Researcher: A tyrosine stands out from one helix of our target, a kinase from Spirochaetales, beside a largely hydrophobic surface.

The target sequence is MIVVLAGLPGAGKSFLAKSLIKRNPSYVCFDKDIVREAIFPGKLTDFTSAQDDLCIELILQAAKYLLEKDSELVVLLDGRPFSKRYQVEMVQDRAREMQTPCKFIECTCSEGTAITRLSKGKGVHLAKNRDHDLYKKIQSSWEPLAVPHLTLVTDGPDTIDDLVDKVSVYLHD

The starting minibinder, 67 residues long, is MSKELREYMEKALDSFVEAQLDYEWIRRIGGDLDDEELDELYREFFEEFREELAEDFFEKLEEYLNQ

Computed backbone of the complex, before any changes:
């Protein structure tokens, strides 16, 4: 099974992915940001959608290999917002070719929560302004998920264990 | 293909495979294996995974670089 984690930067996708893996021995996570650094280290990263699209294609190739070895794996795709329809459709097309289910989880939170989370990773106010500009850029061009999905509010009353339980119910449907 | 380009692409494949085969995942599938046995299992998976991915990885990366 392929599971896409969608959401704006700072929406809690990576924290959810780590928590899912801790609870579920059959879950693996492919992180587009880690893959981009592996292929395009340092100044070779240009932050274009072309680099990110390549990274997702290569991740899906790796996922195909793993799912051929163990079809019971749940492969989480993290590190990309999936803010555009074509990005969602690309994953759906590859999952169809692999003959594996493809499911979508959207992580959401308030802008204030997202910006606070992003600034903690950098530790400086100057980086905070760039993260806010990136957040707003993605938000302003956000194309809503037009496919069936689970929505999780990551800054609401639910604990991480509550969120993981909701994912488990959704993925067994 | 130049030697420098080939060396870059080989390193990129190695780094990409390492990013996908984290040691914690190997420990989960290895069960009761000791550290030496887990290291050998990791190397076996790394080489198998690398071999399986290499042709398509090089084709896609080279195509991207030639845009």
């Amino acid at each position: 099974m392929i599971v896409v984690l969608a959401g704006l930067p700072g929406a809690g996708k990576s924290f959810l992915a780590k928590s899912l893996i801790k609870r579920n021995p059959s879950y693996v996570c492919f992180d587009k940001d880690i893959v981009r650094e592996a292929i395009f280290p340092g100044k070779l990263t240009d932050f274009t959608s072309a680099q990110d699209d390549l990274c997702i294609e290569l991740i899906l190739q790796a996922a195909k290999y793993l799912l051929e070895k163990d079809s019971e794996l749940v492969v989480l795709l993290d590190g990309r917002p999936f803010s555009k329809r074509y990005q969602v459709e690309m994953v759906q097309d590859r999952a169809r070719e692999m003959q594996t289910p493809c499911k979508f989880i959207e992580c959401t939170c308030s802008e204030g929560t997202a910006i606070t989370r992003l600034s903690k990773g950098k530790g400086v106010h100057l980086a905070k302004n760039r993260d806010h500009d990136l957040y707003k850029k993605i938000q302003s061009s956000w194309e809503p998920l037009a496919v069936p999905h689970l929505t999780l509010v990551t800054d609401g009353p639910d604990t991480i264990d509550d969120l993981v339980d909701k994912v488990s119910v959704y993925l067994h449907d | 293909m130049s030697k420098e380009l080939r060396e870059y692409m080989e390193k990129a494949l190695d780094s990409f495979v390492e990013a996908q085969l984290d040691y914690e995942w190997i420990r989960r599938i290895g069960g009761d294996l000791d550290d030496e046995e887990l290291d050998e299992l990791y190397r076996e998976f790394f080489e198998e995974f690398r071999e399986e991915l290499a042709e398509d990885f090089f084709e896609k990366l080279e195509e991207y670089l030639n845009q």

Modeller: All structures and outcomes here are computed predictions, untested by experiment. Each mutant is built from and compared with the incumbent, the best design so far.

Researcher: Take F49Y+E52R+F57L+K60R, in binder helix 3. On the target, F49 contacts A62, Y65 and L66; E52 contacts Y65; F57 contacts I39 and L58; and K60 contacts E57 and L58.

Modeller: Predicted affinity is lower. The arginines form salt bridges with target E68 and E57, but L57 loses target I39 and R60 loses target L58. The charge pairs may not repay the lost packing.

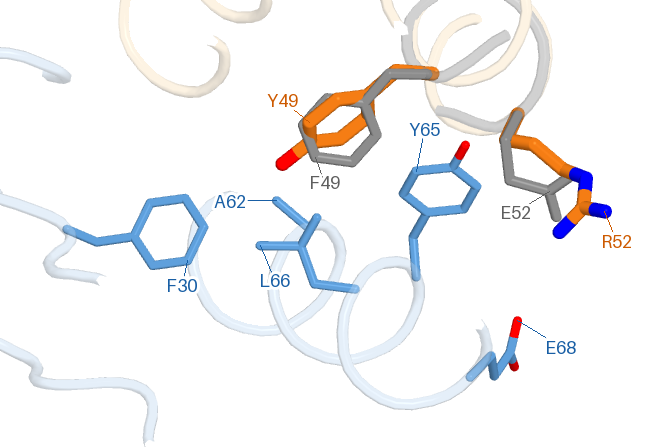
F49Y+E52R near target A62, Y65, L66 and E68, with old side chains gray, new ones orange and target residues blue. In every panel, a dashed line is a polar contact in that particular model; the description keeps to bonds found in a majority of the models.

Researcher: What about F57G alone, removing the ring against target I39 and L58?

Modeller: It is predicted to impair binding severely. Glycine only grazes target L58 and Q61, probably leaving a hydrophobic gap and loosening the helix.

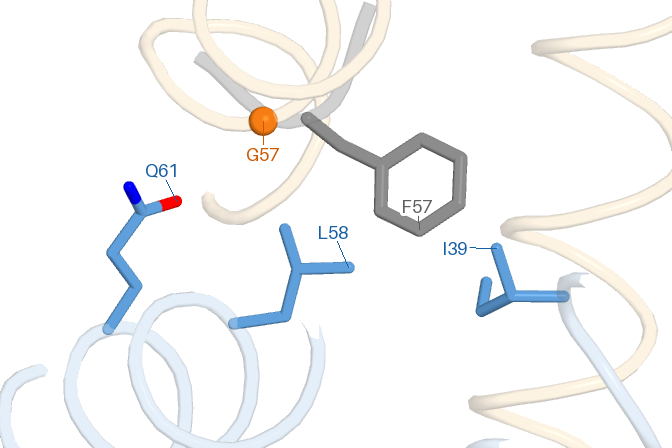
F57G with target I39, L58 and Q61.

Researcher: R28E+F57R changes that ring and binder R28, which hydrogen-bonds to the target backbone at P25 and Y27.

Modeller: This mutant is far less likely to bind, by the model. No reliable complex emerges, though a charge would plausibly suit the hydrophobic patch poorly.

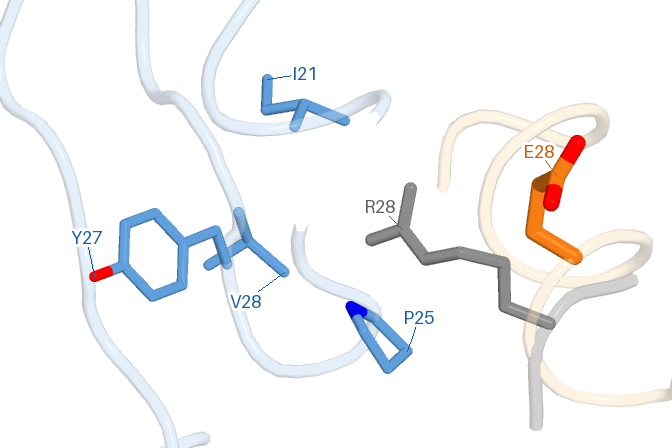
R28E overlaid on the incumbent's pose, near target P25 and Y27.

Researcher: And R28F+L53H? Besides the same arginine, it replaces a leucine resting on target Q61 and A62.

Modeller: It underperforms badly in silico. F28 retains target P25 but loses the hydrogen bonds, while H53 bonds to the target's Q61 backbone and leaves A62. Either loss could matter.

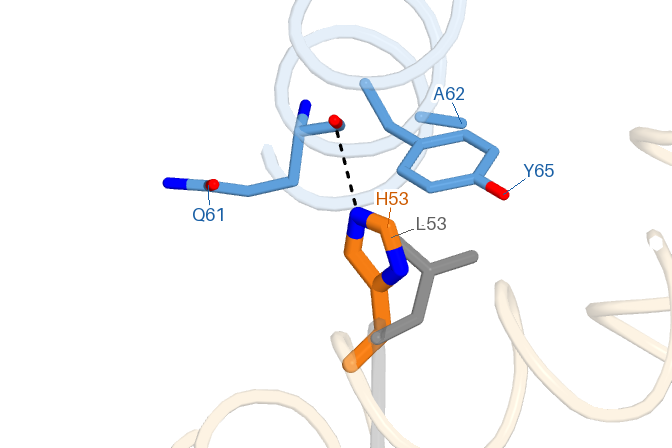
L53H beside target Q61, A62 and Y65.

Researcher: Binder E48 hydrogen-bonds to target Y65 and forms a salt bridge with K69. What does E48P do?

Modeller: It is predicted to be damaging. Proline merely brushes Y65, so the likely costs are lost polar contacts and a strained helix.

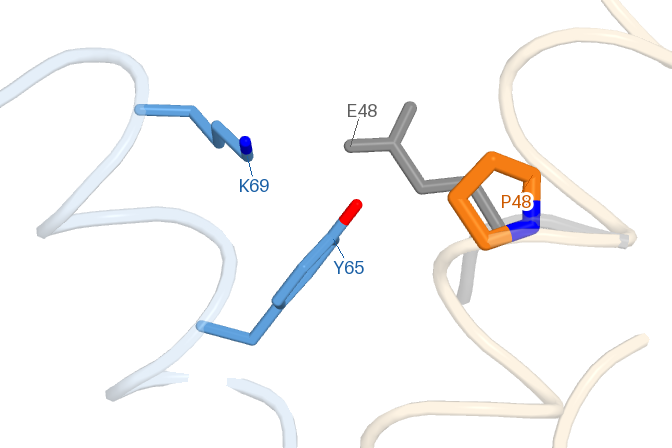
E48P with target Y65 and K69.

Researcher: How about L61R, where the leucine lies against target I39 and F40?

Modeller: Predicted affinity is much lower. Arginine keeps both contacts and bonds to the I39 backbone, but the binder shifts and its F16 loses I39. Accommodating a charge here may disturb neighbouring packing.

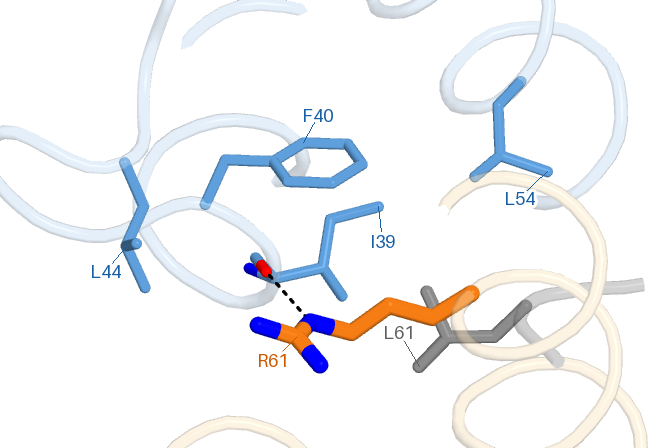
L61R among target I39, F40, L44 and L54.

Researcher: Consider S15T+F16Y+F49R+F57H. S15 touches target A38, and the three phenylalanines together cover target V35, I39, L58, A62, Y65 and L66.

Modeller: The set is predicted to be highly damaging, with no dependable placement of the binder. Making so much of its hydrophobic face polar is the probable cause.

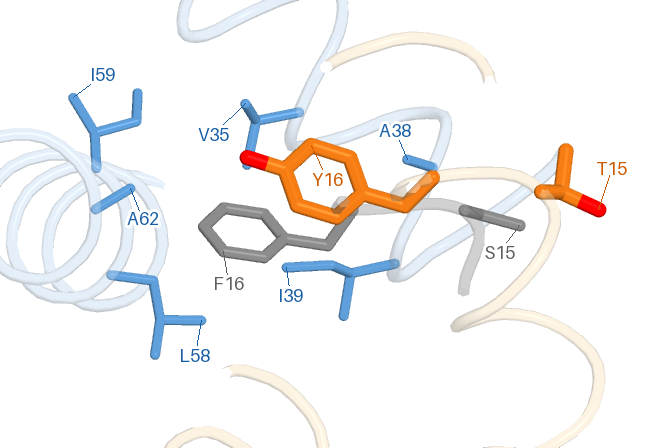
S15T+F16Y overlaid on the incumbent's pose, near target V35, A38, I39 and L58.

Researcher: What of Y8F+W25N+E48I+E52P? Y8 bonds to the target's I39 backbone, W25 covers target V28 and L66, and both glutamates meet target Y65.

Modeller: It underperforms in silico. F8 and I48 lose their predecessors' hydrogen bonds and N25 has no lasting partner. P52 still meets Y65 but may distort the helix. Blame cannot be assigned singly.

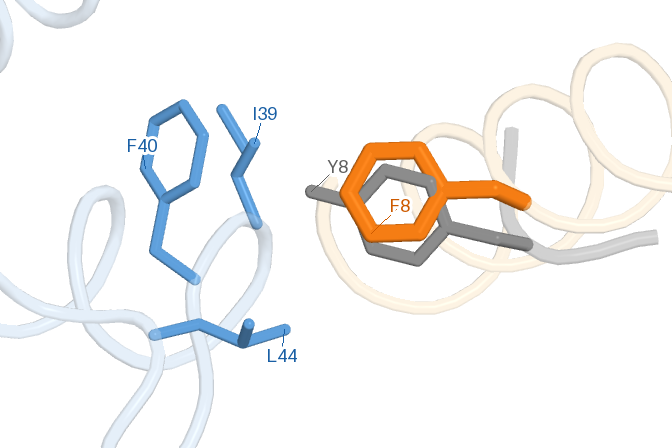
Y8F near target I39, F40 and L44.

Researcher: L61M+Y64L alters the leucine on target I39 and F40, and a tyrosine on target F40, A50, Q51 and L54.

Modeller: By the model, binding becomes far less likely. Methionine keeps its partners, whereas L64 loses L54. Poorer filling may contribute, but that hardly explains so large a drop.

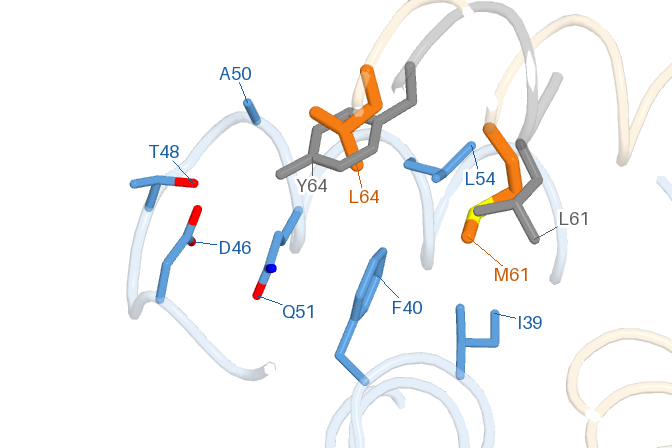
L61M+Y64L with target I39, F40, A50, Q51 and L54.

Researcher: And A12L+F49V+E52Y+D56L? A12 skims target A38 and I39, F49 and E52 share target Y65, and D56 touches target Q61.

Modeller: Predicted affinity is far lower, and no trustworthy arrangement results. Crowding at binder position 12 or a cavity at 49 could be responsible.

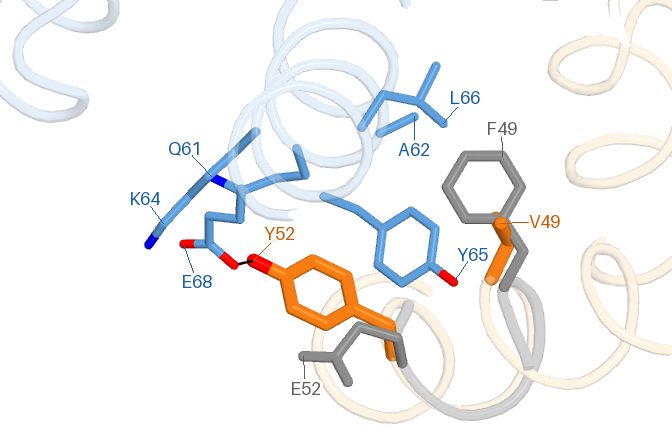
F49V+E52Y near target A62, Y65 and L66.

Researcher: A19V enlarges a helix 1 alanine that scarcely reaches target I34. What happens?

Modeller: It is predicted to improve binding and becomes the incumbent. Valine has no stable target contact, but the binder shifts: its Y8 now bonds to the target's A38 backbone, and its M9 meets target I39. The benefit may be indirect.

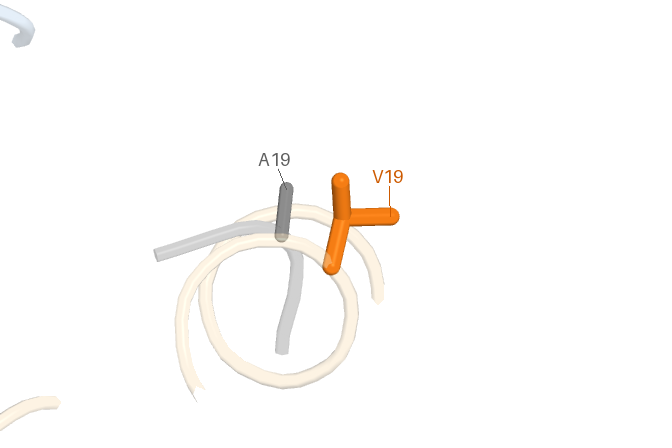
A19V, with the old binder overlaid on the new pose.

Researcher: From there, Y8W+F49L? Y8 has that backbone bond and touches target P41; F49 still covers target A62, Y65 and L66.

Modeller: The pair is predicted to impair binding. W8 trades the hydrogen bond for packing against target F40 and L44, and L49 keeps only Y65. Either change might be the cost.

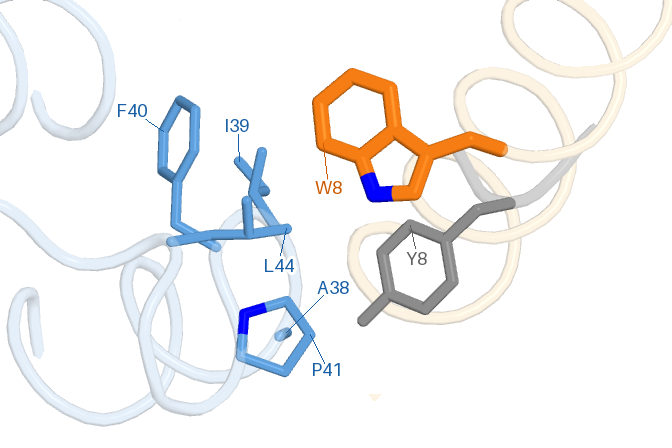
Y8W with target A38, F40, P41 and L44.

Researcher: What about W25D+Q67D? W25 now lies on target L66, K69, D70 and L73, while the terminal Q67 grazes target A50.

Modeller: This mutant underperforms in silico. Neither aspartate holds a contact, and the pose moves. Replacing a broad ring with an acid near target D70 seems the likelier problem.

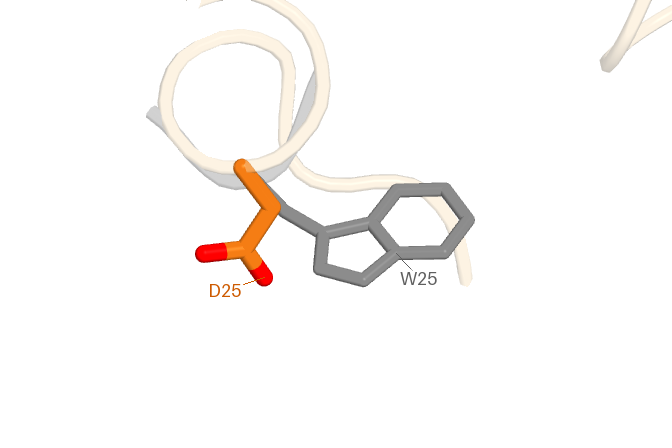
W25D, with the old binder overlaid on the new pose.

Researcher: A12Q+L61E replaces the alanine near target A38 and I39, and the leucine on target F40.

Modeller: It is predicted to be severely damaging, leaving the binder's placement unresolved. Both positions face nonpolar side chains, which presumably disfavor bulky polar partners.

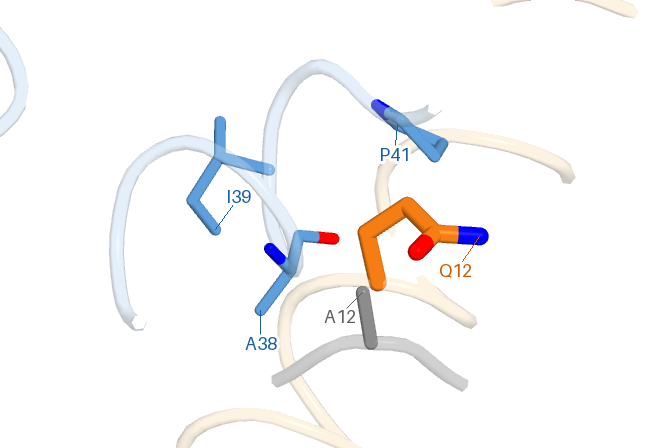
A12Q near target A38, I39 and P41.

Researcher: Take I29R+F45M+F49L+Y64V. I29 touches target D70, F45 and F49 span target A62 to K69, and Y64 bonds to target D46 while contacting A50, Q51 and L54.

Modeller: It is predicted to be tolerated, about level with the incumbent, which stays. R29 forms a salt bridge with target D70, and V64 meets target F40, Q51 and L54. Gains may offset the lost aromatic contacts.

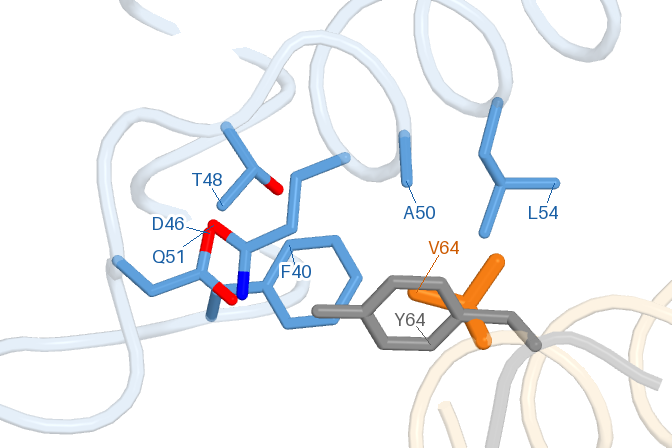
Y64V with target F40, D46, Q51 and L54.

Researcher: And E48W, at the glutamate paired with target Y65 and K69?

Modeller: Predicted affinity is much lower. Tryptophan touches both, but the hydrogen bond and salt bridge vanish and the binder shifts. As with proline, those polar interactions appear to be missed.

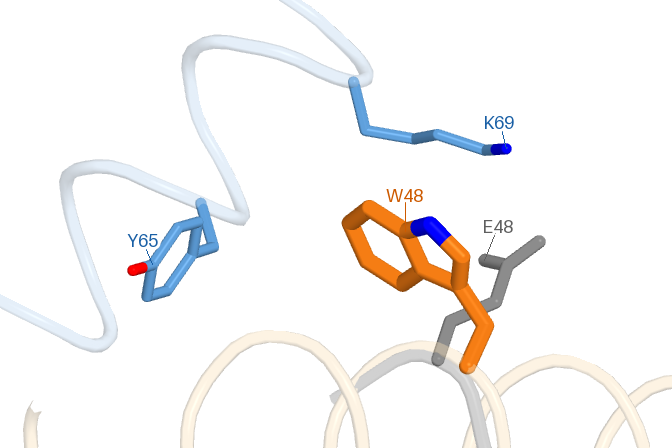
E48W near target Y65 and K69, with the old binder overlaid on the new pose.

Researcher: D22P+F49M changes a loop aspartate without a regular partner, and the ring on target A62, Y65 and L66.

Modeller: It outperforms the incumbent in silico, so both replacements carry forward. P22 settles against target V28 and L66, while M49 keeps A62 and Y65. Proline may extend the hydrophobic face and stiffen the loop, though its share isn't isolated.

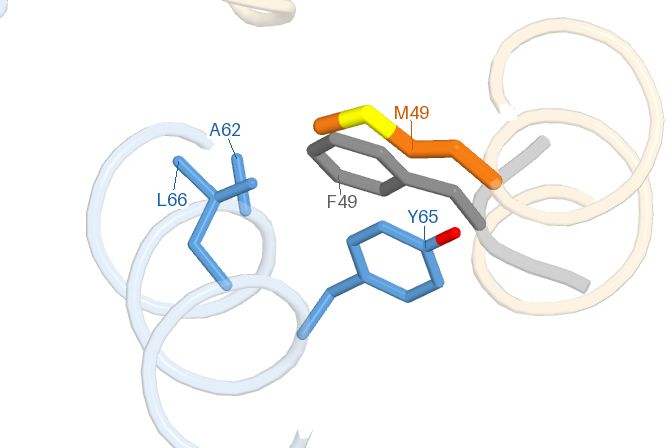
F49M beside target A62, Y65 and L66.

Researcher: What about I26V+F45Y+E52S+Y64F? I26 has no consistent contact, F45 touches target K69, E52 meets target Y65 close to E68, and Y64 sits by target F40, bonding to D46.

Modeller: The combination is predicted to be advantageous and becomes the incumbent. Packing partners are unchanged, and F64 gives up the D46 bond. Serine may relieve repulsion from target E68, but no replacement can be credited alone.

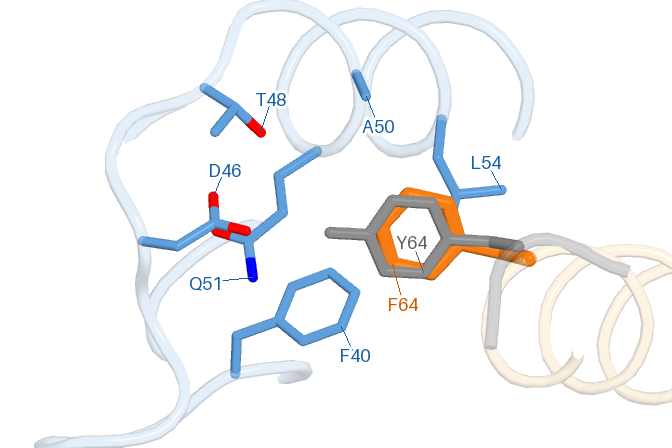
Y64F with target F40, D46, A50, Q51 and L54.

Researcher: Which design is best overall?

Modeller: The one carrying A19V+D22P+I26V+F45Y+F49M+E52S+Y64F. Its predicted affinity is far higher than the starting design's, and its interface is confidently modelled, with V19 now against target I34 and V35.

Its sequence is MSKELREYMEKALDSFVEVQLPYEWVRRIGGDLDDEELDELYREYFEEMRESLAEDFFEKLEEFLNQ

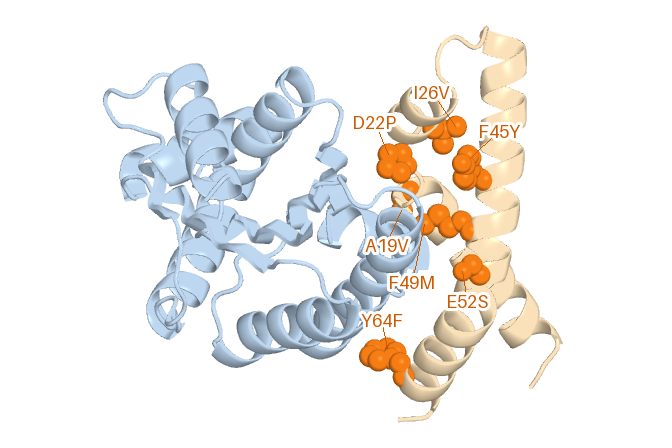
The final complex, with the target pale blue, the binder pale orange and side chains that differ from the start as orange spheres.

Researcher: What does this target want from a binder?

Modeller: The predictions favor a hydrophobic centre, with binder F16, F57 and L61 covering target V35, I39, F40 and L58, flanked by a small residue at binder position 12 and valine at 19. They favor nonpolar packing beyond it too: M49 on target A62 and Y65, P22 and W25 around target L66, and F64 by target L54, though that evidence comes from combined replacements.

At the edges, they favor keeping binder E48 for target Y65 and K69, probably the bonds from binder Y8 and R28 to the target backbone, and possibly a neutral residue at binder position 52. They disfavor glycine at binder position 57, charge at 57 or 61, and trading E48's polar contacts for bulk or proline.